Nanobody variants against an NlpC/P60 domain-containing protein

The target was an NlpC/P60 domain-containing protein from Micrococcaceae, with this sequence: MLAAAYGQLGMTQDCTVLVERALGAAGKPVGDLGPRQFLNHGTVVGDPQPGDMVVQSGHVGIYAGNGQVISSGMNGANQTVVHPLSWLTATGGVTFVRA

The starting nanobody, numbered sequentially like the target, was: QVQLQESGGGLVMTGGSLRLSCAVSGRTDSILLLAWFRQAPGKEREFVSGMYPDTGETYSADSVKDRFTISRDKTKNTVYLQMNSLKPEDTAVYYCAAVLRLSPSPSPGISENIYWGQGTQVTVSS

Modelled complex:
Amino acid sequence: MLAAAYGQLGMTQDCTVLVERALGAAGKPVGDLGPRQFLNHGTVVGDPQPGDMVVQSGHVGIYAGNGQVISSGMNGANQTVVHPLSWLTATGGVTFVRA
Amino acid sequence: QVQLQESGGGLVMTGGSLRLSCAVSGRTDSILLLAWFRQAPGKEREFVSGMYPDTGETYSADSVKDRFTISRDKTKNTVYLQMNSLKPEDTAVYYCAAVLRLSPSPSPGISENIYWGQGTQVTVSS
């Protein structure tokens, strides 16, 4: 999960494509999913670890540790970036899912 | 605003060791993550190992985590990749990268939050 997410840094893509590719690299291929559908692709956890999915109703990313998340779709160019988890929690609740 | 220059690549035998260096200059206080990537011919670029300078925490891909170690010399603004027990499948161009902290909204214009070196070739022969 996490190595595949780091490998996508700088790519232009939707937020779900990032996580779909990371799941595929972890041997868990999925089809084209909306952000909330990732809740069904692992176990919900209370305390995130690096590599866990960070799921919101309109967004999904991958937790990198140290309060950082790897996401696509966060800037105007839809680039895959590293950003603070607080950017997501400021917009609404997050759910952590361990694939 | 950040310049990266790799060095230390070359030809090495299977089982050998090599140490890559990446000299980092420019706006180094803005760097969130320093990392090594590699790209073999005909393959996509892949993550190798990374370090968060503020905490010193590191993460390496499973394929290399027992053989490669990322480290940093703060006084020289240099990041290293120590590669041990090299295999032919480690043959690739190795890139150093710096990921900058993003500003919050309204951003940026930072259209470039990740900077890449030019790469250094590592060839592992059998």
């Amino acid at each position: 999960m996490l190595a595949a997410a780091y490998g996508q840094l700088g790519m232009t893509q939707d937020c779900t494509v990032l996580v779909e590719r990371a799941l595929g690299a972890a041997g868990k291929p999925v089809g084209d999913l909306g952000p909330r559908q990732f809740l069904n692709h692992g176990t919900v956890v209370g305390d995130p670890q690096p590599g866990d999915m960070v799921v919101q109703s309109g967004h999904v990313g991958i937790y990198a540790g140290n309060g950082q998340v790897i996401s696509s779709g966060m800037n105007g160019a839809n680039q895959t970036v590293v950003h603070p988890l607080s950017w997501l929690t400021a917009t609404g609740g997050v759910t952590f899912v361990r694939a | 605003q950040v310049q990266l220059q790799e060095s230390g690549g070359g030809l090495v035998m299977t089982g050998g060791s090599l140490r890559l260096s990446c000299a980092v200059s420019g706006r180094t206080d803005s760097i969130l993550l320093l990392a090594w990537f590699r790209q073999a011919p005909g393959k996509e670029r892949e993550f190798v190992s990374g370090m968060y300078p503020d905490t010193g925490e590191t993460y390496s891909a499973d394929s290399v985590k027992d053989r490669f170690t990322i480290s940093r010399d703060k006084t020289k603004n240099t990041v290293y990749l120590q590669m041990n027990s090299l295999k032919p499948e480690d043959t690739a161009v190795y890139y150093c990268a710096a990921v900058l902290r993003l500003s919050p909204s309204p951003s940026p214009g930072i259209s470039e939050n990740i900077y890449w070196g030019q790469g250094t070739q590592v060839t592992v022969s059998s």

All structures and binding effects here are model predictions, and experiments might show something different.

The first variant carried Y52F/L102I, and the modelled interaction got stronger. In CDR2, Y52 had packed against the target's Y6 and hydrogen-bonded to it. Without the hydroxyl, the ring lay along target A64, G65, N66 and Q68 instead, and nearby binder D54 gained a hydrogen bond to N66. In CDR3, isoleucine 102 kept leucine's contacts with target V81 and W87. The resettled CDR2 seemed the likelier source of the gain, although the mutations came together. This variant became the template.

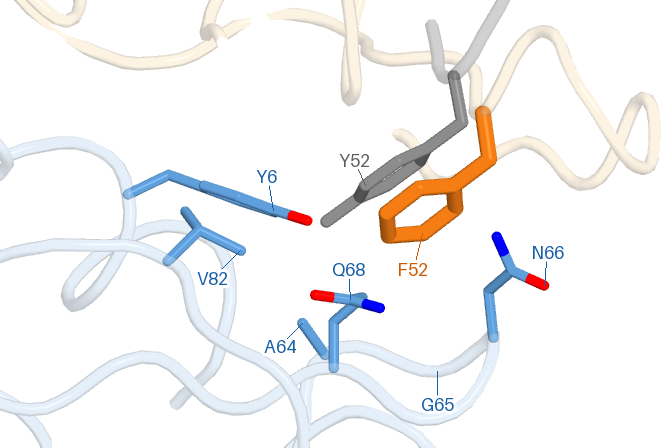
Y52F among target Y6, A64, G65, N66 and Q68, with the old side chain in gray, the new one in orange and target residues in blue. Here and below, any dashes link polar atoms that lie close in one sampled model; the text counts only contacts that most of the models share.

On that template, T55Y/Y59V/I102L had a strongly negative predicted effect. Y59 in CDR2 had covered the target's helical residues L2, A3 and Y6, whereas the shorter valine reached only L2. Tyrosine 55 stayed against target N66, and leucine 102 kept W87 but traded V81 for H83. The whole pose shifted, pulling binder F52 off A64, G65 and N66, and new hydrogen bonds elsewhere evidently did not compensate.

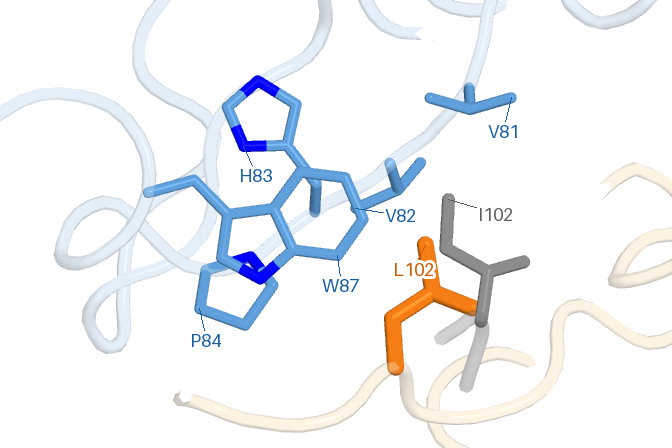
I102L beside target V81, H83 and W87.

Y59V/S107Y was also heavily disfavored by the calculation. Valine 59 touched target L2 and P50 but again gave up A3 and Y6, and binder F52 lost A64. In CDR3, S107 had only grazed target N75, and tyrosine found no lasting contact. Since this variant and the last shared Y59V, I inferred that the helix needed a broad side chain over it.

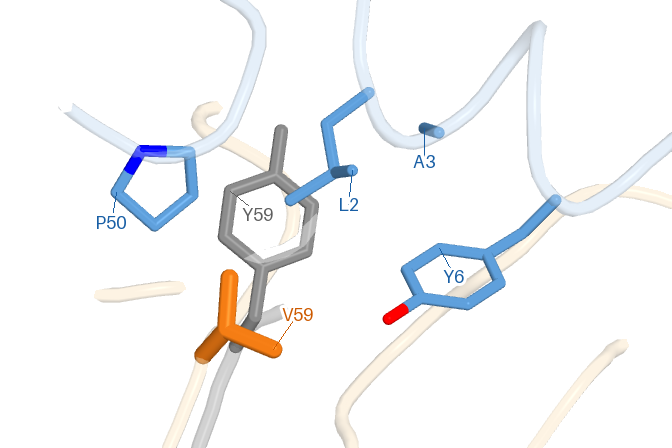
Y59V near target L2, A3, Y6 and P50.

With I102W/I114V, the modelled interaction got much weaker. In the template, I102 fitted against target V81 and W87, and I114, also in CDR3, against L9. The variant could not be placed reliably, leaving no new contacts to inspect. An indole may have been too bulky at 102, or valine too short at 114.

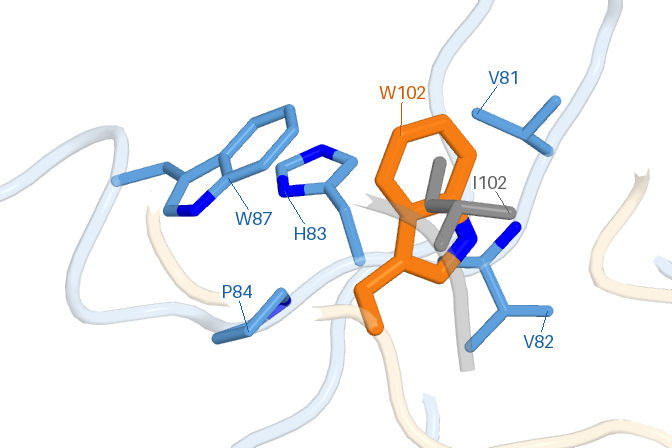
I102W next to target V81, H83 and W87.

Next came T55I/P104L, whose predicted effect was sharply negative. Binder T55 had rested on target N66, and P104 on W87. No dependable pose emerged, so any explanation was tentative. Isoleucine removed a hydroxyl beside a polar amide, while leucine removed a proline that may have held CDR3 in shape against the tryptophan.

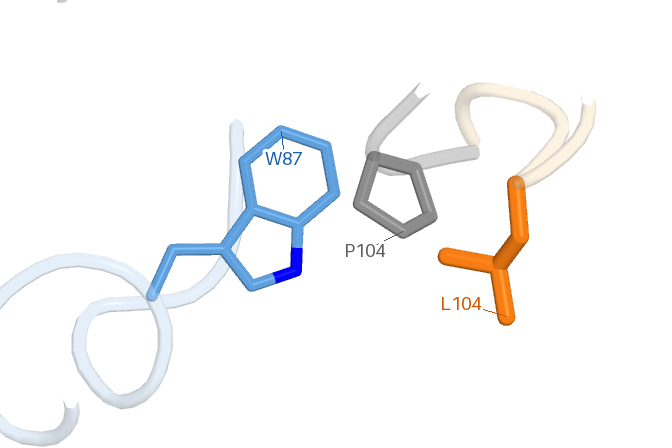
P104L by target W87, with the variant overlaid on the template's pose.

The calculation strongly disfavored L33V/F52L. L33 in CDR1 had leaned on target Y6, and F52 had spanned the stretch from A64 to Q68. The variant's position on the target was uncertain. Both replacements were still hydrophobic but smaller, suggesting that reach, or a flat ring over the exposed backbone at G65, mattered as well as greasiness.

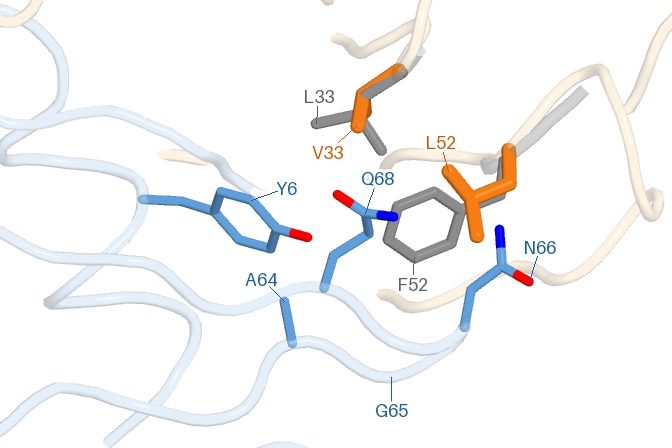
L33V/F52L near target Y6, A64, G65, N66 and Q68, overlaid on the template's pose.

E57T/I102L/I110P left the modelled interaction essentially unchanged. Threonine 57 in CDR2 lost glutamate's hydrogen bond to the backbone of target N66, but binder T55 gained one to the same residue, perhaps making up for it. Leucine 102 preserved the packing on V81 and W87, while proline 110 in CDR3 merely brushed target Q79, where isoleucine had packed. The template was kept.

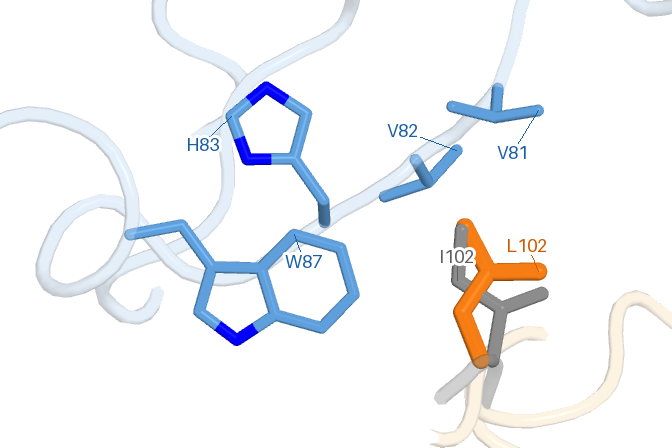
I102L alongside target V81, V82, H83 and W87.

For F52Y/I114L, the predicted effect was very negative. The template's contacts at stake were those of F52 with target A64, G65, N66 and Q68, and of I114 with L9. The model found no trustworthy arrangement for the variant. Restoring the hydroxyl may have dislodged the ring, but the mutation at 114 could also have contributed.

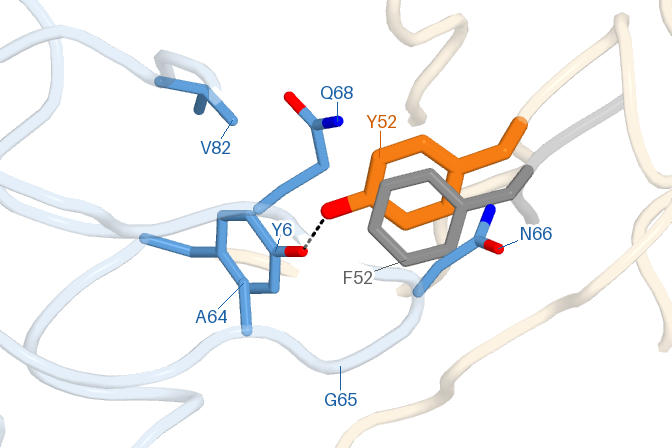
F52Y among target Y6, A64, G65, N66 and Q68.

I102L/I110V was neither favored nor disfavored by the calculation. Leucine again held target V81 and W87, so the two isomers looked roughly interchangeable at 102. Valine 110 left target Q79 and only skimmed N75, and binder T55 came off N66. Those contacts apparently counted for little in this template, which stayed in place.

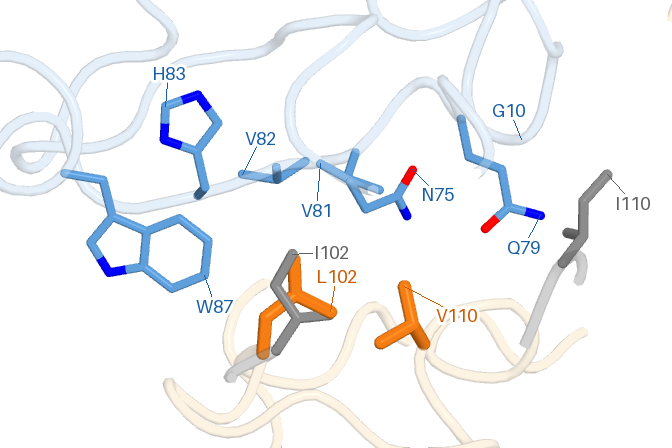
I102L/I110V near target N75, Q79, V81 and W87.

The modelled interaction weakened greatly with I110T/S111D. Binder I110 had packed on target Q79, S111 had made no stable contact, and the variant had no reliable pose. Because proline and valine had been tolerated at 110, lost packing alone was an unlikely explanation. The added polarity, or the negative charge at 111, may have unsettled the loop.

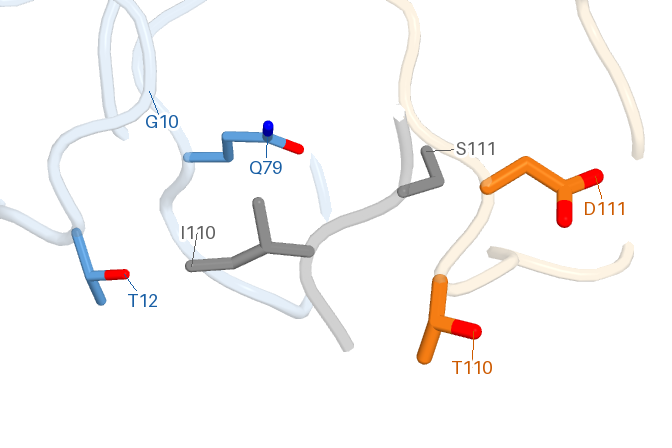
I110T/S111D near target G10, T12 and Q79, overlaid on the template's pose.

F52N/D54Q/Y59F, all in CDR2, had a large negative predicted effect. It replaced the ring lying along target A64 to Q68 with a small amide, lengthened and neutralized the hydrogen-bond partner of N66, and removed the hydroxyl from the ring covering L2, A3 and Y6. The resulting pose was too uncertain to read. Losing the ring at 52 was a plausible cause, though not an isolated one.

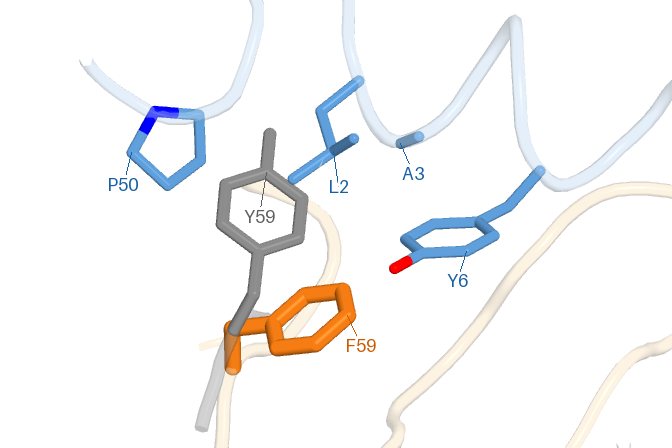
Y59F beside target L2, A3, Y6 and P50.

The calculation favored D29S/N113Q. Position 29 in CDR1 had no lasting target contact with either residue. In CDR3, N113 had scarcely touched target Q79, but glutamine, longer by a methylene, packed on V81 and V82 and hydrogen-bonded to the V82 backbone. An amide suits the exposed backbone of a strand, so this probably explained the gain, even as binder Y59 lost Y6. Both mutations were carried into the new template.

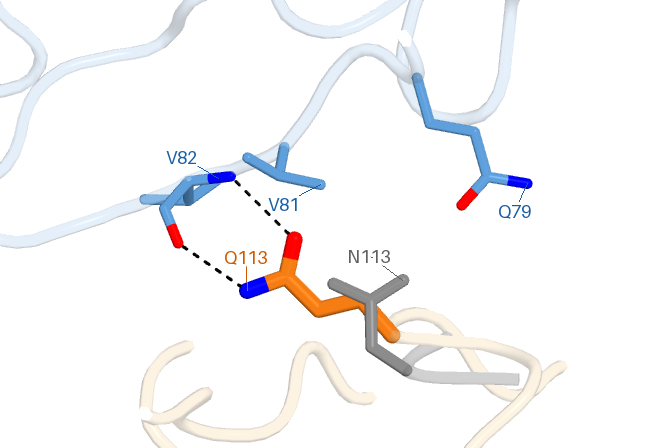
N113Q beside target Q79, V81 and V82.

Adding T58I/G109K/I114L made the modelled interaction stronger. The mutated residues themselves explained little: 58 in CDR2 stayed clear of the target, lysine 109 in CDR3 just grazed N75 and Q79 where glycine had no steady contact, and 114 only brushed L9 before and after. Elsewhere, binder I102 gained target H83, and P108 settled on N75 and W87, while F52 lost Q68, T55 lost N66 and Q113 lost V81. Replacing a flexible glycine may have reshaped CDR3. This became the template.

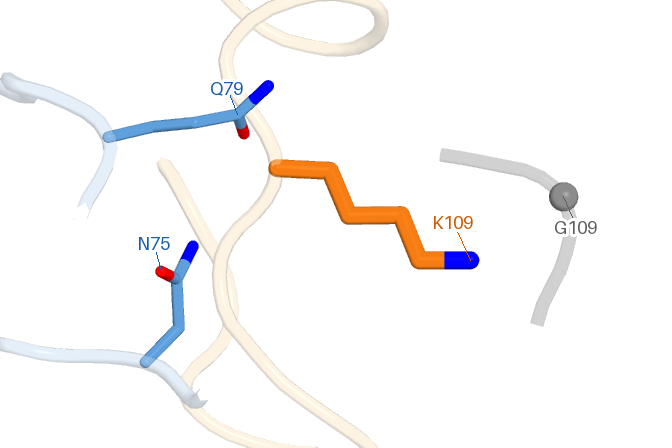
G109K near target N75 and Q79, with the previous binder overlaid on the new pose.

The predicted effect of I110P/Q113K was strongly negative. By now, binder I110 packed on target G10, Q79 and V81, with a backbone hydrogen bond to Q79, and Q113 was bonded to the V82 backbone. The variant lacked a credible pose. Proline, tolerated earlier, has no backbone NH and may have fitted this closer contact poorly, while lysine put a charge where a neutral amide had met the strand.

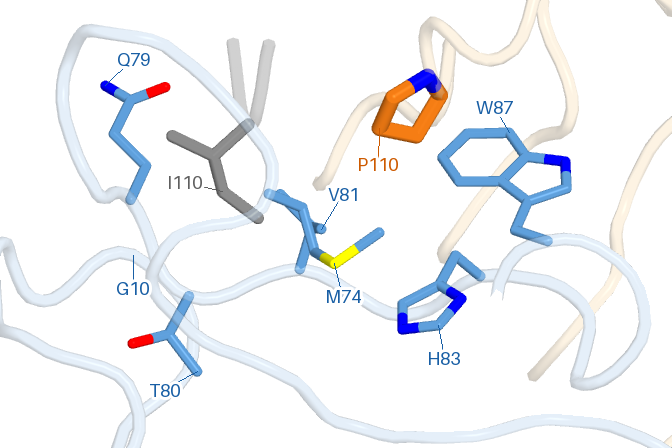
I110P near target G10, Q79 and V81, overlaid on the template's pose.

V99A/I110V made the modelled interaction far weaker. It trimmed CDR3 side chains that had packed on target V82, in the case of V99, and on G10, Q79 and V81, in the case of I110. No convincing placement remained. Valine 110 had been tolerated in an earlier template, so either that position had become more demanding or the loss at 99 was responsible.

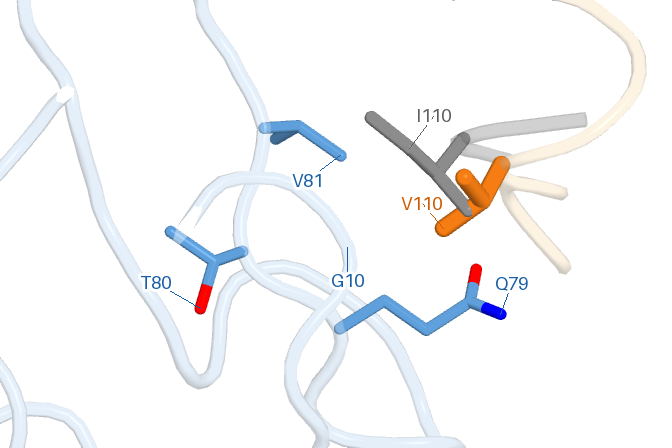
I110V by target G10, Q79, T80 and V81, overlaid on the template's pose.

L32Y/I102W/P104I was strongly disfavored by the calculation. Tyrosine 32 in CDR1 kept leucine's packing on target Q68 and V82 and added a hydrogen bond to Y6. However, tryptophan 102 retained only W87, losing V81 and H83, and isoleucine 104 gave up proline's contact with W87. Binder F52 also left G65 and N66, and D54 lost its bond to N66. The larger side chains seemed to disturb the fit, despite gains at binder R45 and Y59.

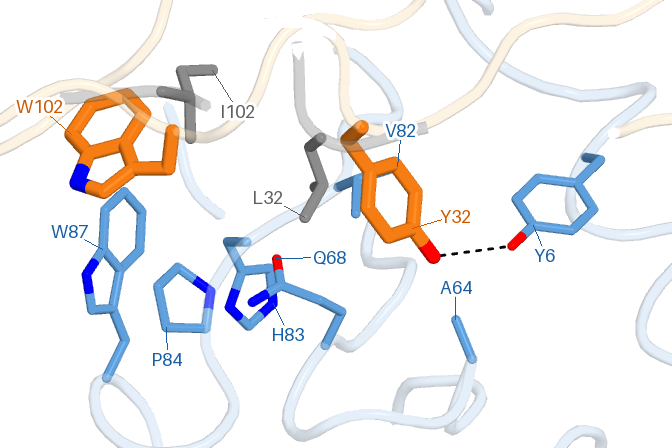
L32Y/I102W among target Y6, Q68, V82, H83 and W87.

With K109S/Q113K, the predicted effect was again very negative. K109 had only lightly touched target N75 and Q79, whereas Q113 had both packed on V82 and bonded to its backbone. The variant could not be positioned with confidence. Its sharing Q113K with another heavily disfavored variant pointed toward the glutamine, although serine 109 might also have changed the loop.

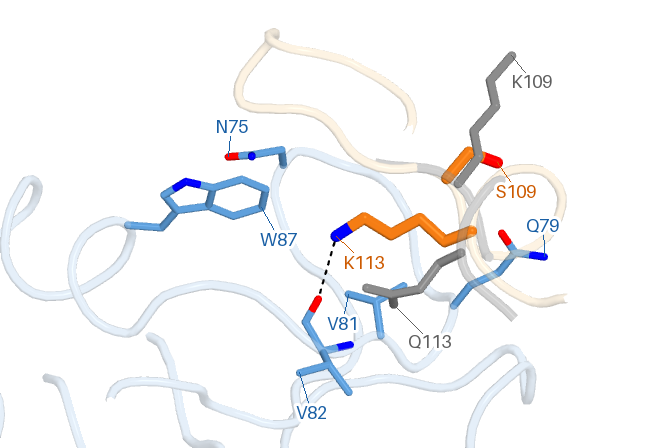
K109S/Q113K near target N75, Q79, V81, V82 and W87.

For L32I/F52Y/Y59F, the modelled interaction got much weaker. Isoleucine 32 kept target Q68 and V82, and phenylalanine 59 held L2 while exchanging A3 for Y6. Tyrosine 52 returned to Y6, hydrogen-bonding to it and to the A64 backbone, but abandoned G65 and N66, and binder P104 lost W87. As at the start, the hydroxyl seemed to draw the ring away from its more favorable seat.

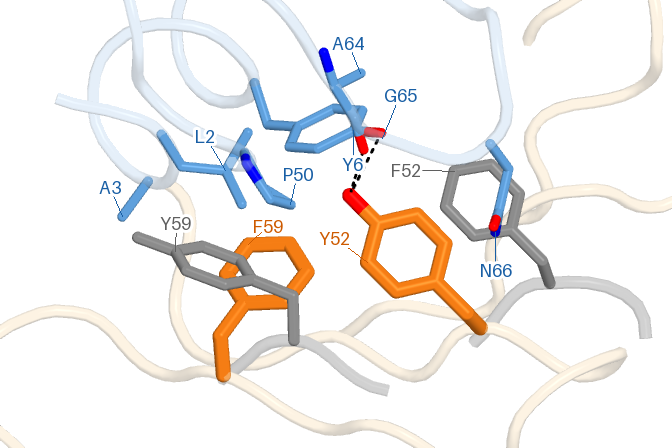
F52Y/Y59F near target L2, A3, Y6, A64, G65 and N66.

The best design overall was therefore the last template, carrying D29S/Y52F/T58I/L102I/G109K/N113Q/I114L. The calculation favored it by a wide margin over the starting nanobody, and its interface was confidently predicted. Its sequence was: QVQLQESGGGLVMTGGSLRLSCAVSGRTSSILLLAWFRQAPGKEREFVSGMFPDTGEIYSADSVKDRFTISRDKTKNTVYLQMNSLKPEDTAVYYCAAVLRISPSPSPKISEQLYWGQGTQVTVSS

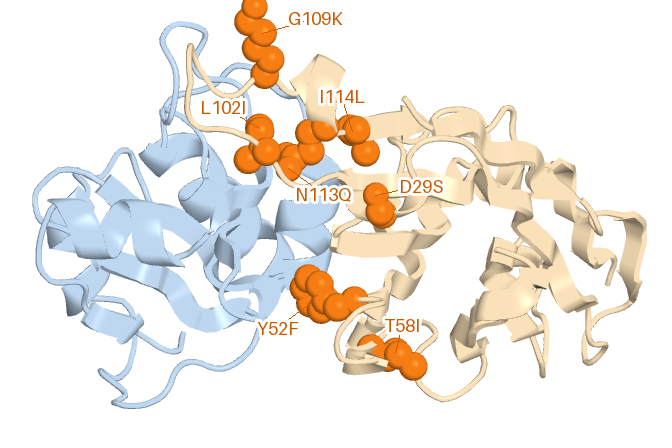
The whole final complex, with the target in pale blue, the binder in pale orange and side chains that differ from the start as orange spheres.

What did this target want from a binder? Over its helix at L2, A3 and Y6, the predictions favored broad hydrophobic cover from binder L33, framework F37 and F47, and Y59. Along target A64, G65 and N66, they favored phenylalanine at 52, with D54 hydrogen-bonding to N66. Around target V81, V82, H83 and W87, they favored aliphatic side chains at 32, 99 and 102, prolines at 104 and 108, and glutamine at 113 to meet the V82 backbone. Isoleucine at 110 extended that packing to target G10 and Q79.

The calculation disfavored variants that shrank 33, 59 or 99, replaced F52 or P104, put tryptophan at 102, or placed a charge at 111 or 113. Because mutations always came in groups, these remained inferences about individual positions. Overall, the predictions favored well-fitted nonpolar surfaces and a few well-placed polar groups, and extra hydrogen bonds did not rescue variants that lost that packing.